# Varying a minibinder against N-acetylglutamate synthase

A tyrosine sits on a strand of our target, a bacterial N-acetylglutamate synthase of the GNAT family, offering both an aromatic ring and a hydroxyl group. Facing it is a helical minibinder of 86 residues.

Target sequence: MDFSIREASISDAQLIATLISESNKDVARKFSITHQNNPKHPSFYTPEWVTSDFERGEIYFILELDNTPAGCVALEIPRPETAYLNRLSTIPAVRCCGVGEALVKHHFQQSKDKGVNEVSIGIIAAFEELKQWYFKLGFAEISTREFEHLPFDVCYMSAKI

Starting binder: SKELEEAKRLAKETLEKMKEAGVPTGDAKKEFKELFGIVEKGQLAPEEALNVVKRHLKFAEFGDAEQVEVRLMQDLEAAAAKLAKQ

Computed backbone of the complex, before any changes:
């Protein structure tokens, strides 16, 4: 399988929203996330939210597998030294094909090209399999924080790049 | 400093916009207090805190007020990790 990664434009908003929402439905089931208890969870992502992400200055990358979109990730640089890796999404049908790892490596390279030396993420703290996957990619745990109105704790992690 | 006072002013504005959007402000209020505490200890430059607060005002203004608490905490954790790298 050949894959390529392209920088998305705002005209991709519907595609990106579908990639994010479809990729996160099983996460929502696993952690009992509903529109009532977490209405902004990625499983509910809309094209309007993607448009808002672009307007705030986030950059999206889309991975295509044999010319078919298979995943995406957003890059945000809130300050000169640190990038955020947001909304990494891989469609379930191709999750054993290295799509997620390829997107993370691309994000790292894009961040390096912009002069950034650290990448940060936040994940559902109870999602141990994902945490271990990020550990293998070079992330280290920073902290876990509780929030009054979220149905889960958030684990913050970072990688030096 | 002028930057810290402006940052505190914009943090209040951010919390007010969150309230107008119907978003709970308790976690974000604690996080702004923590941010300013780090500045007062000399562990973060006032200019950096101002830039952090300006970004979160944008979230509140663009209809993403619900993301402020999680993303502000991410900013705080990144700042704390930088200090721990001595």

That tyrosine is Y156. All structures and binding effects here are computed, and none has been tested experimentally. Each variant mutates the best design so far, initially the starting binder.

## R55W/D75E

Problem: Is the R55W/D75E version a better binder than the start?

Solution: No, it is predicted to be poorer. Originally, binder R55 on helix 3 rests against target P78, while D75 on helix 4 forms a salt bridge with target R79 and a hydrogen bond with Y84. The variant has no reliable pose, and neither mutation can be blamed alone.

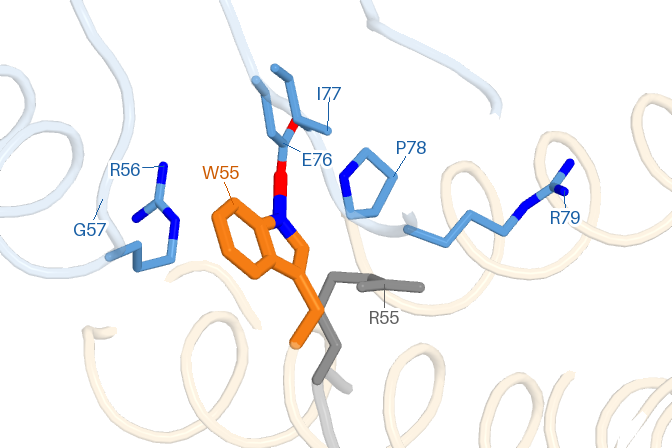
R55W near target E76, P78 and R79, with the old side chain gray, the new one orange and target residues blue. Here and below, any dashes link polar atoms that lie close in one sampled model; some don't hold up in repeat predictions, and the text doesn't count them.

## E66T

Problem: True or false: E66T would favor binding.

Solution: False; it is expected to disfavor binding. Binder E66 on helix 4 lies against target K40. Threonine, shorter and uncharged, may suit that lysine less, though its placement is uncertain.

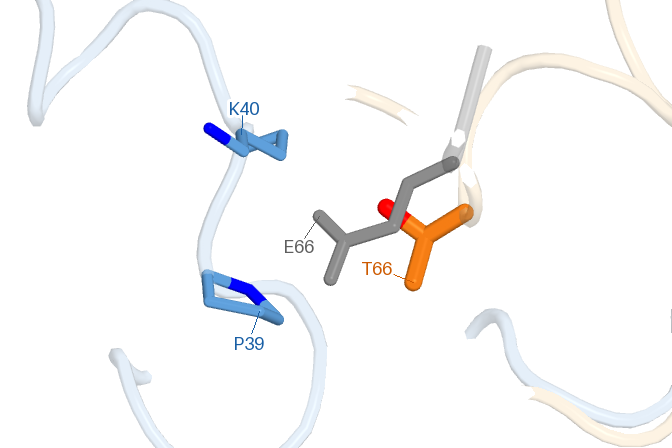
E66T beside target P39 and K40.

## D27E

Problem: Is D27E favorable or unfavorable for binding?

Solution: Neither; it looks neutral in the model. Both side chains reach from helix 2 to target F147. Glutamate loses a hydrogen bond to the backbone of target E148 but also escapes its negative charge, so the effects may cancel. D27 stays.

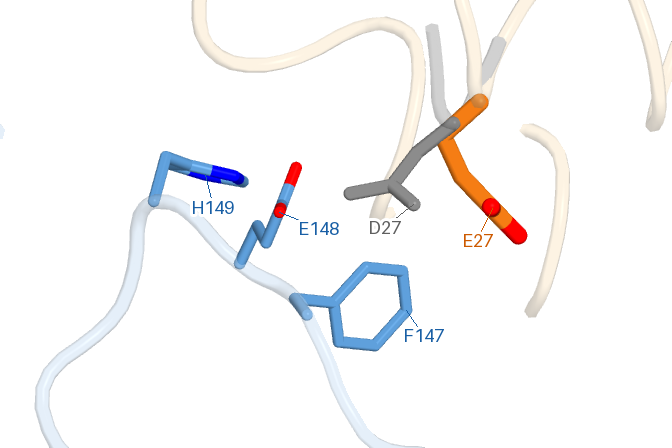
D27E beside target F147, E148 and H149.

## R55K/D75E

Problem: Following R55K/D75E, how does the binder compare with the start?

Solution: It is predicted to bind far worse. Both charges are preserved, yet no dependable pose emerges. The original contacts with target P78, R79 and Y84 may depend on side-chain shape and length.

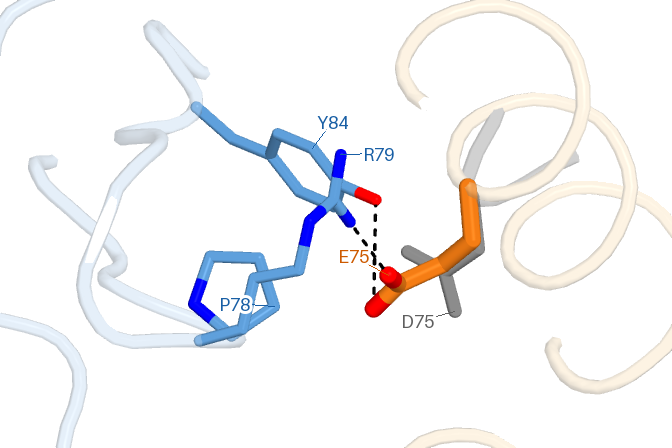
D75E beside target P78, R79 and Y84.

## D75Y

Problem: Does D75Y make a better binder?

Solution: No, the prediction is a far poorer one. Tyrosine cannot replace the salt bridge to target R79 and may crowd Y84, although its own contacts are unresolved.

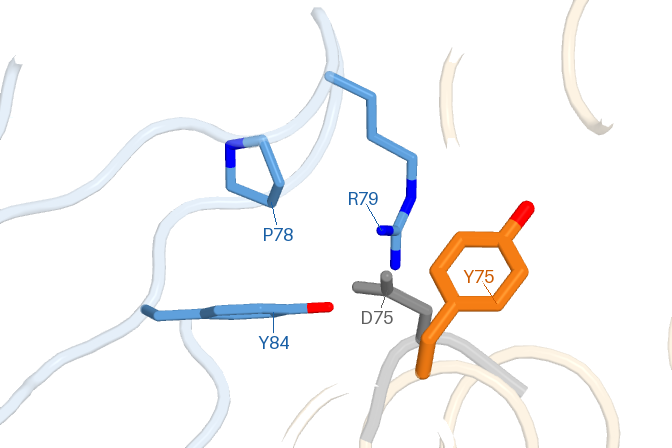
D75Y laid onto the earlier design's pose, near target R79 and Y84.

## M73W/E77Y

Problem: True or false: M73W/E77Y would improve binding.

Solution: False; modeled binding weakens. On helix 4, M73 nestles against target R145, F147 and Y156, while E77 hydrogen-bonds to target S143 and pairs with R145. Added bulk or lost charge could be responsible, but the variant cannot be placed reliably.

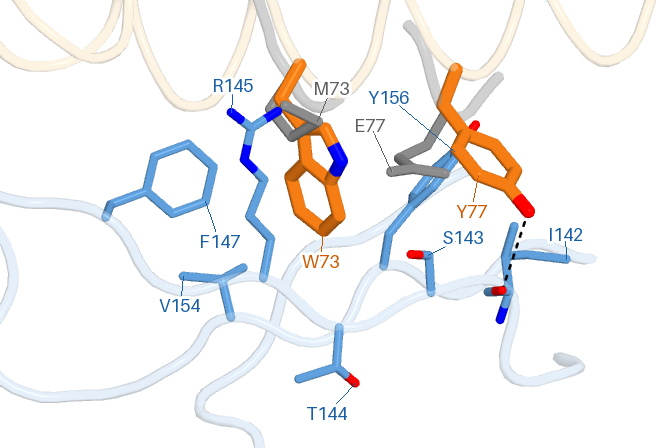
M73W/E77Y near target S143, R145, F147 and Y156.

## V70I/M73F

Problem: Does V70I/M73F help or hurt binding?

Solution: It is predicted to hurt. Binder V70 and M73 both sit against target F147 and Y156. Their replacements remain hydrophobic but give no clear pose, suggesting limited room on this aromatic patch.

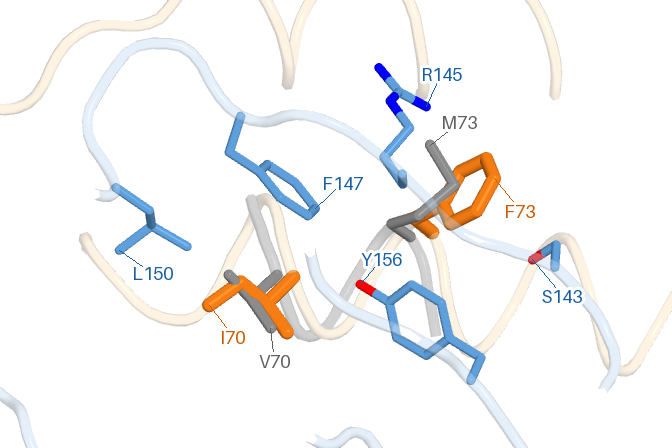
V70I/M73F near target R145, F147 and Y156.

## F59W

Problem: How does the binder fare after F59W?

Solution: It is expected to bind worse, so the start remains the best design so far. Binder F59 on helix 3 leans on target R56. Tryptophan often stacks well with arginine, and without a trustworthy pose the loss is unexplained.

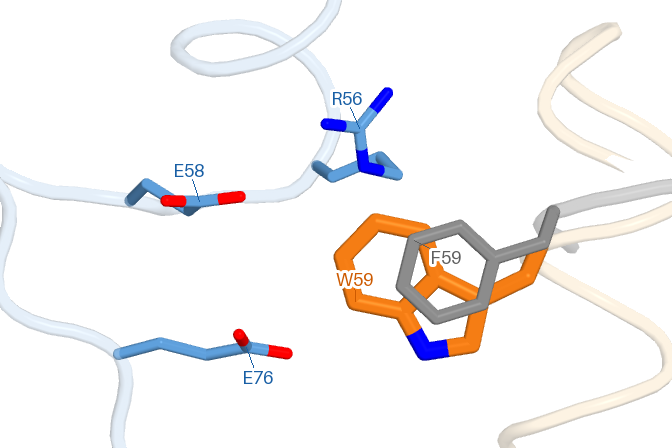
F59W near target R56, E58 and E76.

## F62Q/A81R

Problem: Is the F62Q/A81R version the better binder?

Solution: Yes, it is predicted to be better, and both mutations carry forward. On helix 3, F62 only grazes the target, whereas Q62 hydrogen-bonds to target R56. On helix 4, A81 has no steady partner, whereas R81 reaches target E118 for a salt bridge, S158 for a hydrogen bond and I142 for packing. These gains plausibly outweigh the hydrogen bond lost between binder D64 and target S52, though neither mutation is tested alone.

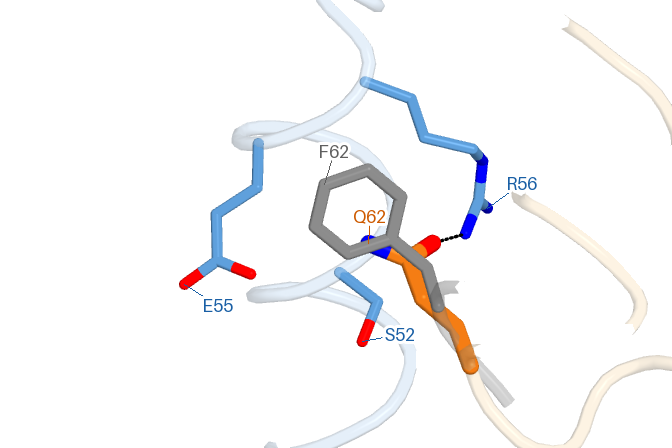
F62Q beside target S52, E55 and R56.

## E66D/D75N

Problem: True or false: relative to the best design so far, E66D/D75N would favor binding.

Solution: False; computed binding is far worse. E66D shortens a side chain touching target P39 and K40, and D75N removes the charge paired with target R79. Either could matter, as the new arrangement is uncertain.

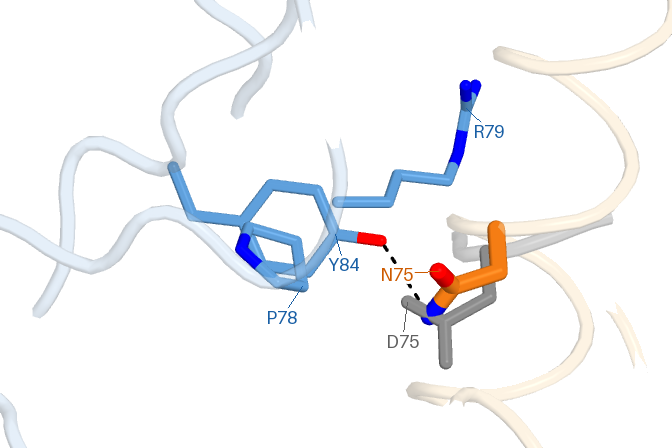
D75N beside target P78, R79 and Y84.

## R55N

Problem: Is R55N favorable or unfavorable?

Solution: Unfavorable, by prediction. Binder R55 now forms a salt bridge with target E76 besides touching P78, while the short, neutral asparagine scarcely reaches the target. Contacts elsewhere also vanish, including the salt bridge from binder D64 to target R56.

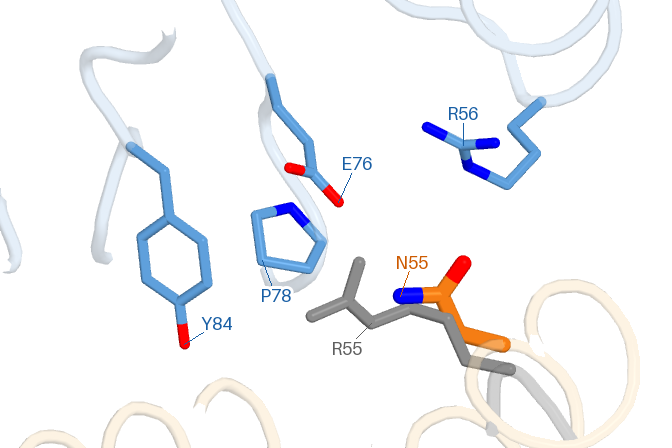
R55N near target R56, E76 and P78.

## A79I

Problem: Following A79I, how does binding compare with the best design so far?

Solution: It is predicted to be far better, and the mutation is kept. Alanine on helix 4 makes no lasting target contact, but isoleucine settles against target R79, probably covering the nonpolar stretch of that arginine. Binder R81 also gains packing against target E118.

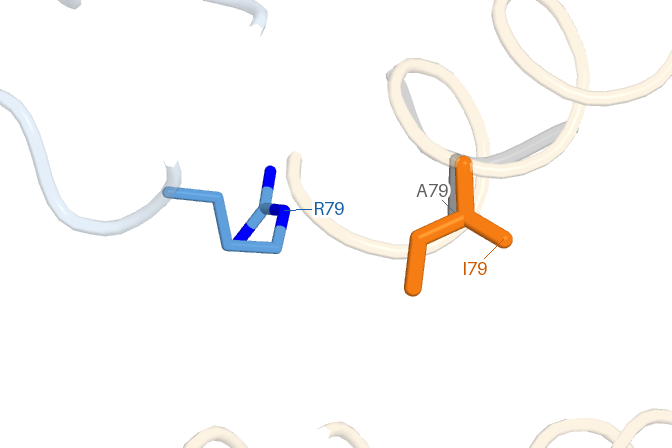
A79I beside target R79.

## R55F/D75V

Problem: Does R55F/D75V give a better binder?

Solution: No, a far poorer one is predicted. Binder F55 touches target E76 and P78 but loses the E76 salt bridge, and V75 meets target Y84 without the former hydrogen bonds. Packing alone seems a weak substitute for these polar interactions.

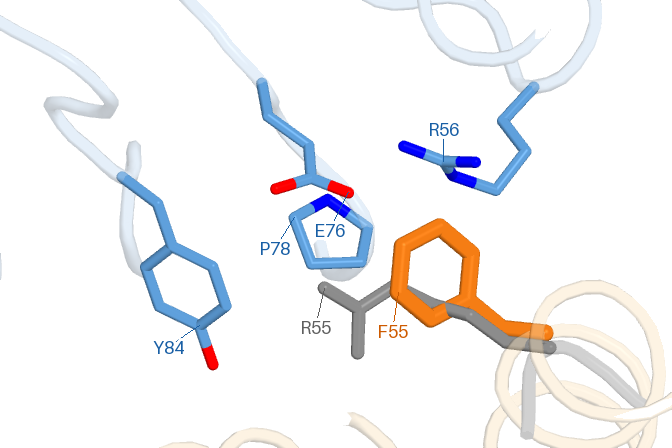
R55F near target E76, P78 and Y84.

## V52E

Problem: True or false: V52E would strengthen binding.

Solution: False; it is expected to weaken it. V52 on helix 3 only brushes target R79, while glutamate gains packing and a salt bridge there. These contacts do not explain the decline.

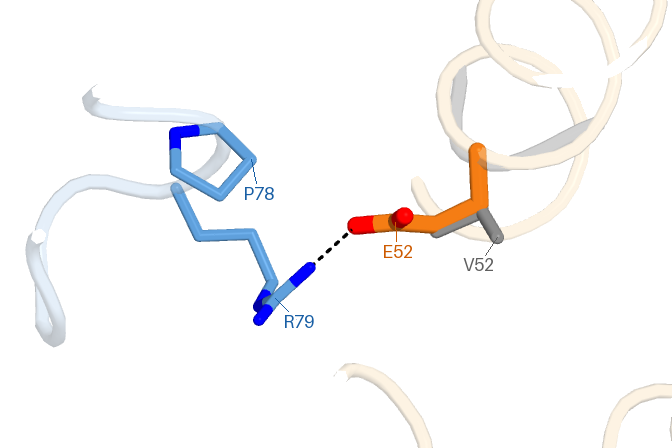
V52E beside target P78 and R79.

## D64Q/E69P

Problem: Is D64Q/E69P favorable or unfavorable for binding?

Solution: Favorable in the model, and both mutations stay. In a binder loop, D64Q trades salt bridges with target K40 and R56 for contact with W49 and a hydrogen bond to R56. P69 still lies against target F147 and H149 but loses the H149 hydrogen bond. Elsewhere, binder V23 meets target H149, and binder R71 loses its salt bridge to target E76. The new packing may help, as may a rigid proline early in helix 4, but their effects cannot be separated.

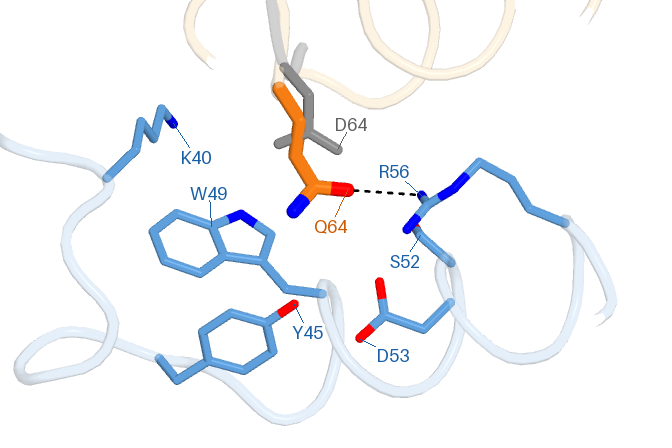
D64Q near target K40, W49 and R56.

## What this target wants

The best design overall carries F62Q/D64Q/E69P/A79I/A81R and is predicted to bind far better than the start.

Final binder: SKELEEAKRLAKETLEKMKEAGVPTGDAKKEFKELFGIVEKGQLAPEEALNVVKRHLKFAEQGQAEQVPVRLMQDLEAIARKLAKQ

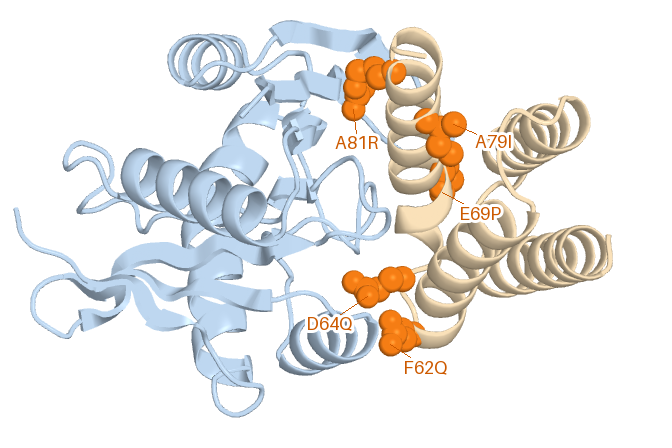
The final complex, with the target pale blue, the binder pale orange and side chains that differ from the start as orange spheres.

Binder helix 4 carries much of the interface, supported by helix 3. The predictions favor modest hydrophobic side chains, V70 and M73, against target F147 and Y156. Around them, they favor matched charges: binder D75 with target R79, binder R55 with target E76, and binder E77 with target R145.

They also favor isoleucine at binder position 79, against target R79. As pairs, they favor a polar Q62 with a positive R81, facing target R56 and E118, and a neutral Q64 with P69, facing target W49 and H149.

The changes to avoid, by prediction, are replacing binder D75 or R55, shortening E66, enlarging F59, putting glutamate at position 52, and using the bulkier combinations tried at 70, 73 and 77.